The target is a biotin/lipoyl-binding protein from Flavobacteriaceae.

Here is its sequence: MSDYLIAVNEDEIQVEKTAVEALDMVSIDSSNFHLLRDNKAFEVEVLATDFLNKTVKLSVNGNPYEVKIEDEYDQQVKEMGLFAVTAQKVNSIKAPMPGLIVDVMVTEGQEISEGTPLIVLSAMKMENIILSQGDGIVKSIEVKKDDAVEKGQLIIEME

And here is the minibinder we start from: GKEDKKFLLLIFLKILRWRGVSLEALLYVPFLERNIQKLLKMEKEEFEEIIKKAEKLAGDNKPYLKTIKKIKRYHRAYQEYKKRKEKNQ

Backbone model:
């Protein structure tokens, strides 16, 4: 296992494979660990894990900590993913951010299925593709190519 | 401080090892999801190489495999849109 260089906000933390292996930490059970460092004992409990968000919540000697690895684009990608997922649960599709409508890929009355491209939105010098998260029929389309839209503006209404 | 962050990070990395989650998977799979708009625009051959690597790293991790499957579905949908747009020109 090679060495790691991990960036956390403004800090770069170099982690050597040997440092991870040398950590004197033993499992008591699946969530509880005993750790020795510098002649001090630590009781470690895993309170929660979320590996998709690169997060663990720990208790170290009863004190809670949250350890998270983030990069600068986490919030933009997360917002796009959350909007796409959330939009599949409602009868309306709204702009996730301000931008310019590049293409409207469906027509009123069209029967669509999960994954059908609906709208291409230009924002932050990128084309963003809005996909259907479920099946349905397009009731109305409130925008056209070249329209400027604001965050939350109604784009498509489903039956 | 920085030493406290390093200590907590070492604990996190050790827990990953005990849980069978490689650091490479932890870094790579969420990175792909955060960059999905760029991935959708990739040519099929390049995209498939990236997905092959992600699937290898994910192993049997069900949340990671589900995320990869979603990315594959979205890529296919965008590529089909691009083909239709080119055909109508």
């Amino acid at each position: 296992m090679s060495d790691y260089l991990i960036a956390v906000n403004e800090d770069e933390i170099q982690v050597e494979k040997t440092a991870v292996e040398a950590l004197d930490m033993v499992s008591i059970d699946s969530s509880n660990f005993h750790l020795l460092r510098d002649n001090k004992a630590f009781e470690v409990e895993v309170l929660a894990t979320d590996f998709l968000n690169k997060t663990v919540k720990l208790s170290v000697n009863g004190n809670p900590y949250e350890v998270k690895i983030e990069d600068e684009y986490d919030q933009q990608v997360k917002e796009m993913g959350l909007f796409a997922v959330t939009a599949q649960k409602v009868n309306s599709i709204k702009a996730p951010m301000p931008g310019l409508i590049v293409d409207v890929m469906v027509t009123e009355g069209q029967e669509i299925s999960e994954g059908t491209p609906l709208i291409v939105l230009s924002a932050m010098k990128m084309e963003n593709i809005i996909l259907s998260q479920g099946d349905g029929i397009v009731k109305s389309i409130e925008v056209k190519k070249d329209d400027a839209v604001e965050k939350g503006q109604l784009i498509i209404e489903m039956e | 401080g920085k030493e406290d962050k390093k200590f907590l990070l070492l604990i996190f990395l050790k827990i990953l090892r005990w849980r069978g989650v490689s650091l490479e998977a932890l870094l790579y799979v969420p990175f792909l999801e955060r960059n999905i708009q760029k991935l959708l625009k990739m040519e099929k051959e390049e995209f498939e190489e990236i997905i092959k690597k992600a699937e290898k790293l994910a192993g049997d991790n069900k949340p990671y495999l589900k995320t990869i499957k979603k990315i594959k579905r979205y890529h296919r949908a965008y590529q089909e849109y691009k083909k239709r747009k080119e055909k109508n020109q």

All the structures and effects that follow are computed predictions, plausible but untested by experiment.

We begin with Leu23Ile in the binder, and predicted affinity stays about the same. Leucine, on the binder's second helix, rests against the target's Tyr4, and so does isoleucine, which is equally large and similarly hydrophobic. The starting design remains the running best.

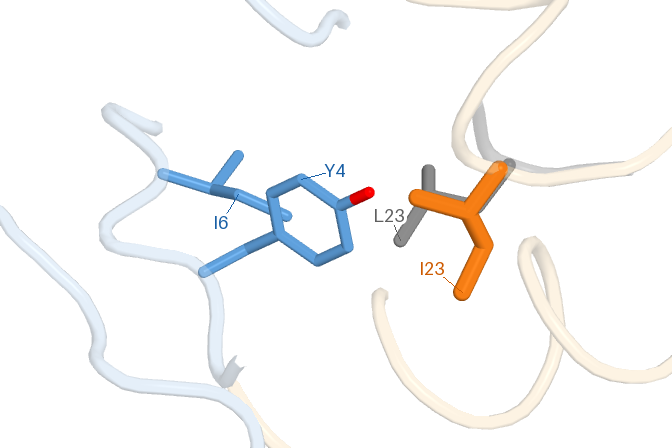
Leu23Ile, with the old side chain in gray, the new one in orange, and the target's Tyr4 and Ile6 in blue. These views use one predicted model apiece and draw its polar contacts as dashes; the text counts only contacts that most of the models share.

The next step pairs Glu24Phe with Tyr74His. Predicted affinity falls sharply. The binder's Glu24 hydrogen-bonds to target Tyr4, while Tyr74, on the fourth helix, leans on target Leu131. Phenylalanine cannot make that bond and histidine is more polar than tyrosine, so either could be responsible. The variant cannot be placed reliably on the target, and we set it aside.

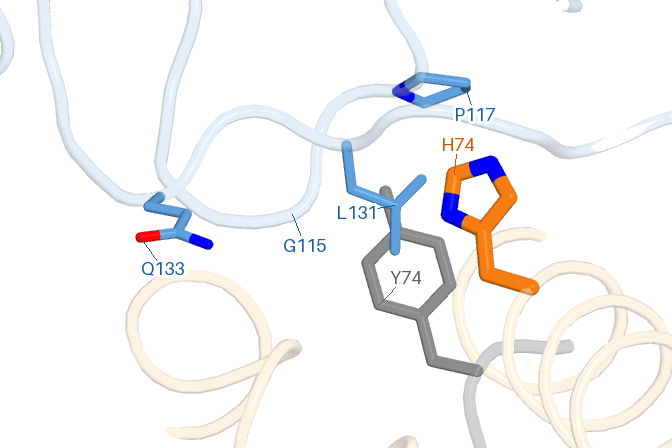
Tyr74His near the target's Pro117, Leu131 and Gln133.

Now take Leu13Ile with Arg34Val, a combination expected to reduce affinity. Leu13, on the binder's first helix, meets target Val15 and Val20, and Arg34, on the second, forms salt bridges with target Asp71 and Asp74. The new arrangement is uncertain, but valine has no charge to offer those aspartates, and both incoming residues branch near the backbone, which helices tend to dislike.

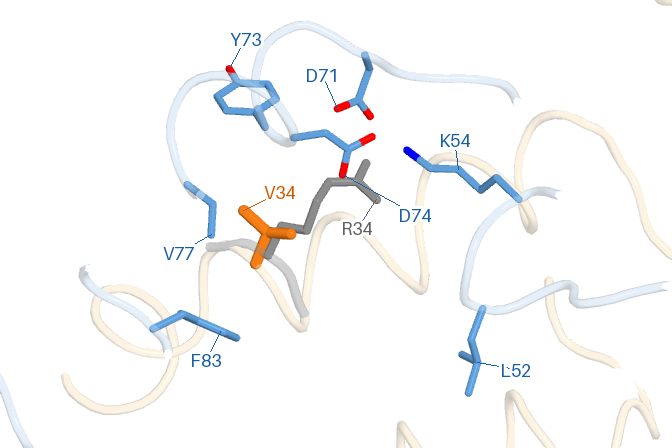
Arg34Val with the target's Asp71, Asp74 and Val77.

With Pro30Asp and Tyr74Val, predicted affinity is lower than for the running best. The binder's Pro30 sits against target Leu52 and Lys54. Aspartate may be costly to bury there, and valine may fall short of target Leu131, though we have no dependable structure to check either idea. Neither substitution is kept.

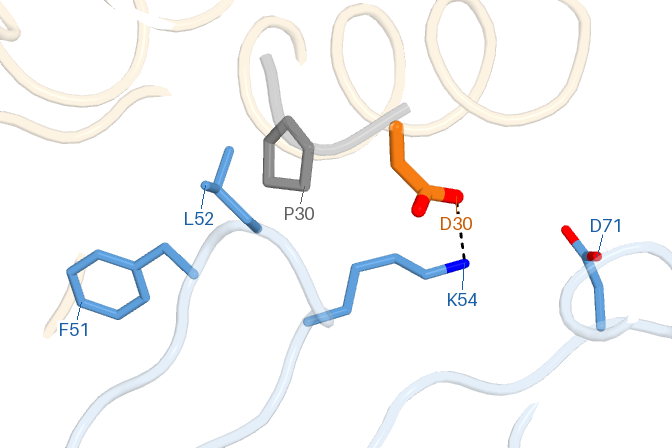
Pro30Asp beside the target's Leu52, Lys54 and Asp71.

Lys6Arg, Leu9Asp and Leu10Ile come together on the first helix, and the modelled interface deteriorates. In the running best, Lys6 touches target Ile13, Leu10 meets target Ala19 and Val20, and Leu9 nestles among target Ile6, Ile13, Val15 and Ile69. A charge in that oily pocket is the natural suspect, although the new contacts are unresolved.

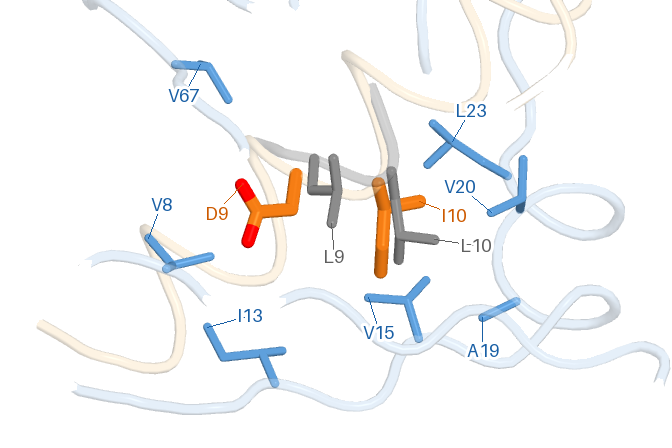
Leu9Asp and Leu10Ile among the target's Ile13, Val15, Ala19 and Val20.

What about Tyr74Ile alone? Predicted affinity is essentially unchanged. Isoleucine keeps the contact with target Leu131 and adds Gly115. Elsewhere, the binder's Arg19 reaches target Phe51, its Ile36 reaches Leu131, and its Lys70 replaces Arg73 in a salt bridge to target Glu114. So position 74 apparently needs no aromatic ring. We stay with the starting design.

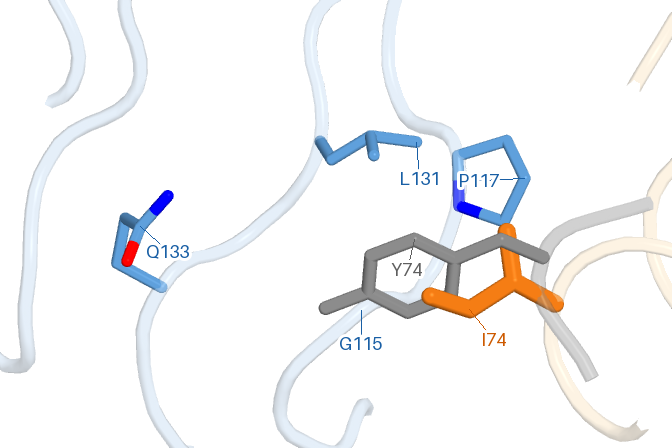
Tyr74Ile alongside the target's Gly115, Pro117 and Leu131.

Next is Asn61Tyr, in a binder loop, and predicted affinity rises. Asparagine makes no lasting contact with the target, whereas tyrosine lies against target Phe51, which the binder's Arg19 also now touches. The larger aromatic side chain probably helps cover this hydrophobic loop residue. This variant becomes the running best.

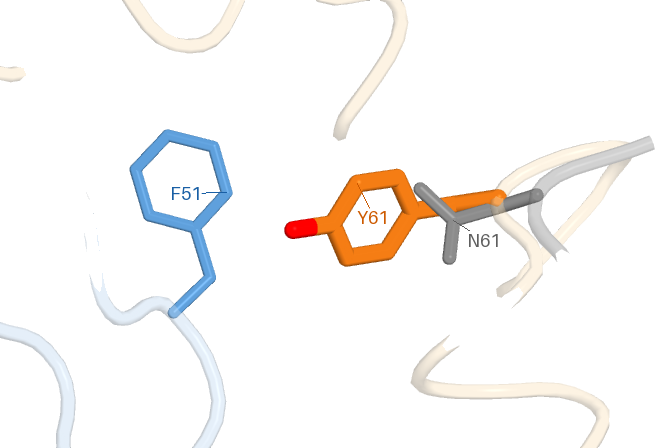
Asn61Tyr and the target's Phe51.

On that background, Leu26Ile with Thr67Ser leaves predicted affinity about level. At binder position 26, isoleucine meets target Phe51 and Lys54 just as leucine does. Serine, lacking threonine's methyl group, only grazes target Leu52, while the binder's Phe12 picks up Phe51. These conservative substitutions seem tolerated, but they are not carried forward.

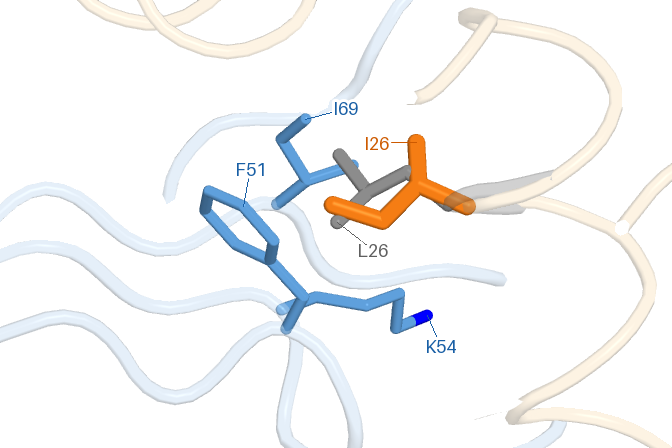
Leu26Ile with the target's Phe51, Lys54 and Ile69.

Phe12Trp together with Tyr81Val is expected to reduce affinity greatly. The binder's Phe12 fits against target Lys54, Thr55, Val56, Val67 and Ile69, and its Tyr81 covers target Asp103, Met105 and Val120. Tryptophan may be too bulky for the first site, or valine too small for the second. Without a trustworthy model of the complex, both remain guesses.

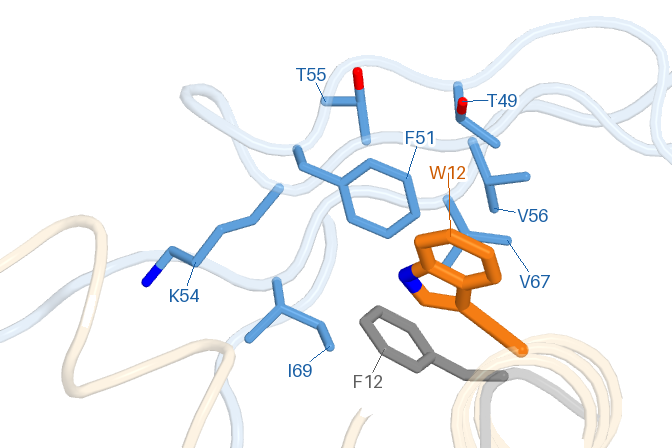
Phe12Trp amid the target's Lys54, Thr55, Val56, Val67 and Ile69.

This step combines Leu26Phe, Arg34Ile and Lys41Leu on the second helix. Predicted affinity is far lower. In the running best, Arg34 hydrogen-bonds to target Asn53 and pairs with Asp74, while Lys41 bonds to the backbone of target Glu127. Hydrocarbon side chains can do none of this, and phenylalanine might crowd target Phe51 and Lys54. How the variant would sit is unclear.

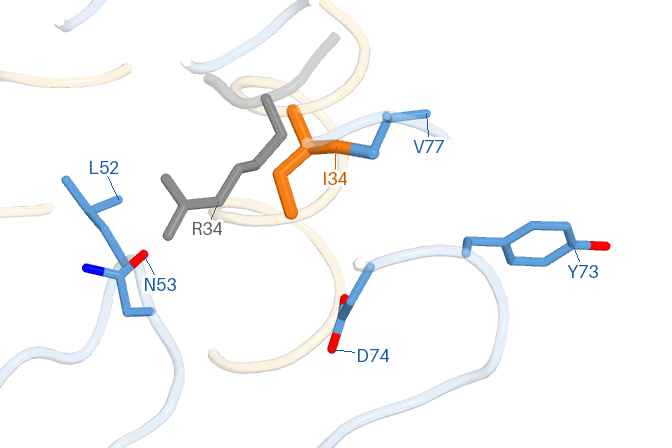
Arg34Ile near the target's Asn53, Tyr73 and Asp74.

Tyr64Phe, on the fourth helix, makes no appreciable difference to predicted affinity. Removing the hydroxyl removes a hydrogen bond to the backbone of target Phe51, but the ring still lies on Phe51 and Leu52. That suggests the bond adds little, perhaps because water serves equally well as a partner. The running best keeps its tyrosine.

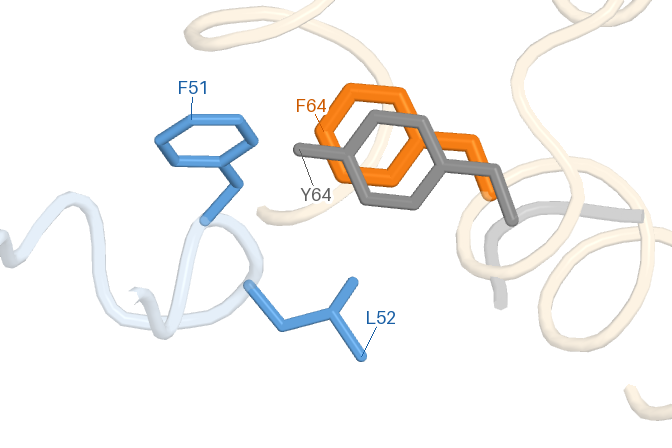
Tyr64Phe beside the target's Phe51 and Leu52.

When Leu27Ala, Leu40Val and Tyr64Met are made together, the modelled interface deteriorates badly. Binder position 27 trades a glancing touch on target Ile69 for contact with Tyr73. Valine loses leucine's contact with target Ile129, and methionine holds neither Phe51 nor Leu52. The binder's Arg19 and Val21 also come away from Phe51. Since phenylalanine is tolerated at 64, the missing ring is a plausible cause, though the other substitutions may contribute.

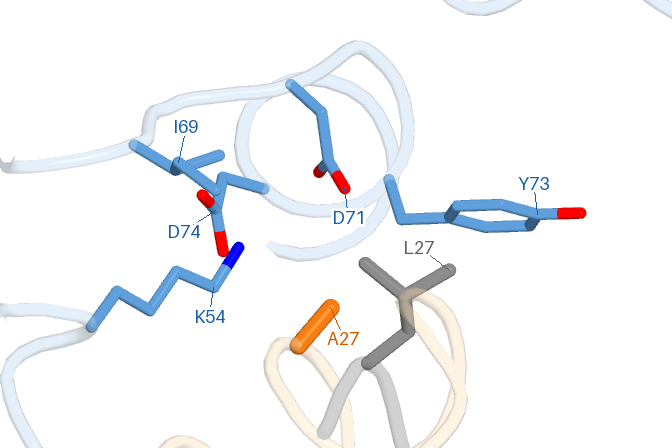
Leu27Ala with the target's Ile69, Asp71 and Tyr73.

Now consider Glu3Leu with Leu16Ala, a pair expected to enhance affinity. Near the binder's N-terminus, Glu3 only brushes target Arg37, whereas leucine settles onto target Val60 and Tyr65. Alanine at 16 still touches target Phe51. The binder's Gly1 and Lys6 gain hydrogen bonds to target Tyr65 and the Gln14 backbone, respectively, although its Leu8 loses target Val67. The new hydrophobic anchor is the likelier explanation, but it is not tested alone. Both substitutions join Asn61Tyr in the running best.

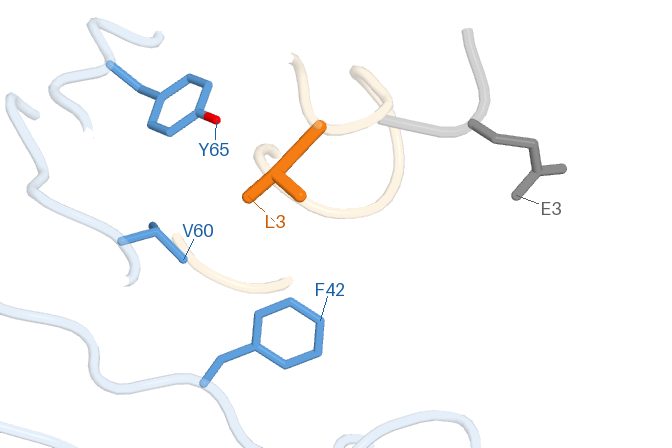
Glu3Leu, with the old binder overlaid on the new pose, near the target's Phe42, Val60 and Tyr65.

With Trp18Phe, Leu23Ile and Ile36Tyr, predicted affinity is higher. Tryptophan, on the binder's first helix, touches target Ser27 and Phe33, while phenylalanine also reaches Met25 and Val26, perhaps because a smaller ring sits closer to that strand. Ile23 keeps target Tyr4 and adds Lys17, and binder position 36 has no stable contact before or after. Leu23Ile alone is neutral in the starting design, which points toward position 18 without proving it. We carry all three forward.

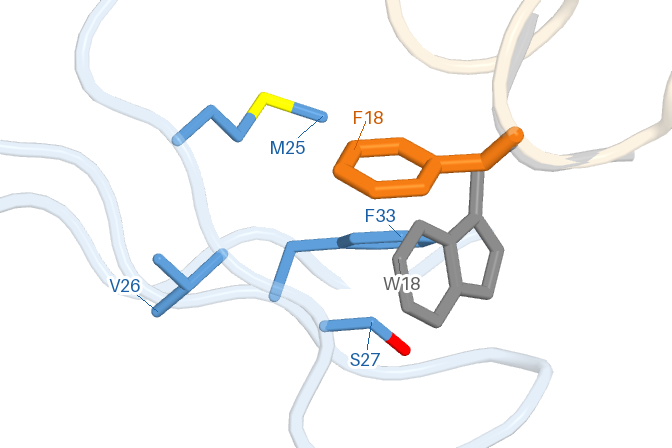
Trp18Phe against the target's Met25, Val26, Ser27 and Phe33.

Then come Phe18Tyr, Val21Tyr and Gln37Lys, and predicted affinity falls steeply. The binder's Tyr18 keeps its neighbors and even adds a hydrogen bond to the backbone of target Met25, and Tyr21 still meets target Phe51. Lysine, however, loses glutamine's bond to the backbone of target Ser113. The first helix also gives up contacts with target Gln14, Ile69 and Met25, while other contacts appear. Added bulk may shift the binder, but the contacts do not clearly explain so large a drop.

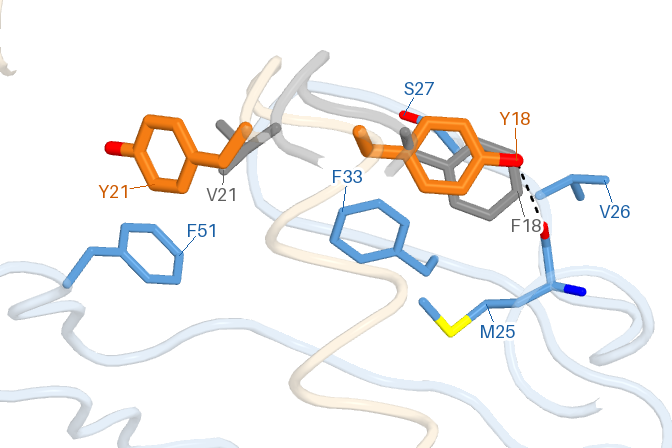
Phe18Tyr and Val21Tyr with the target's Met25, Phe33 and Phe51.

The best design overall therefore carries Glu3Leu, Leu16Ala, Trp18Phe, Leu23Ile, Ile36Tyr and Asn61Tyr, and its predicted affinity is far higher than that of the starting design.

Here is its sequence: GKLDKKFLLLIFLKIARFRGVSIEALLYVPFLERNYQKLLKMEKEEFEEIIKKAEKLAGDYKPYLKTIKKIKRYHRAYQEYKKRKEKNQ

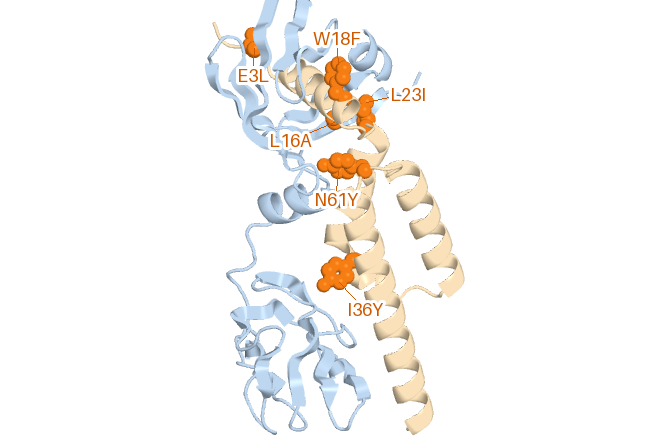
The whole final complex, with the target in pale blue, the binder in pale orange, and side chains that differ from the start as orange spheres.

So what does this target want from a binder? The predictions favor a first helix that lays a hydrophobic face along the target's strands, using Phe7, Leu9, Ile11, Phe12, Leu13 and Ile15, with Lys14 hydrogen-bonding to the target backbone. The best variant extends that face with leucine at 3 and phenylalanine at 18. The predictions also favor surrounding target Phe51, with aromatic rings at binder positions 61 and 64 and aliphatic side chains at 21 and 26. Polar partners complete the modelled interface: binder Arg34 for target Asp71 and Asp74, Glu24 for target Tyr4, and Gln37 for the backbone of target Ser113.

Isoleucine appears acceptable at binder positions 23, 26 and 74, and the hydroxyl at 64 looks dispensable. The warnings are less certain, because each comes from combined substitutions, but the predictions argue against a charge at 9, extra bulk at 12 or 21, losing the ring at 64, and hydrophobic replacements for Glu24 or Arg34.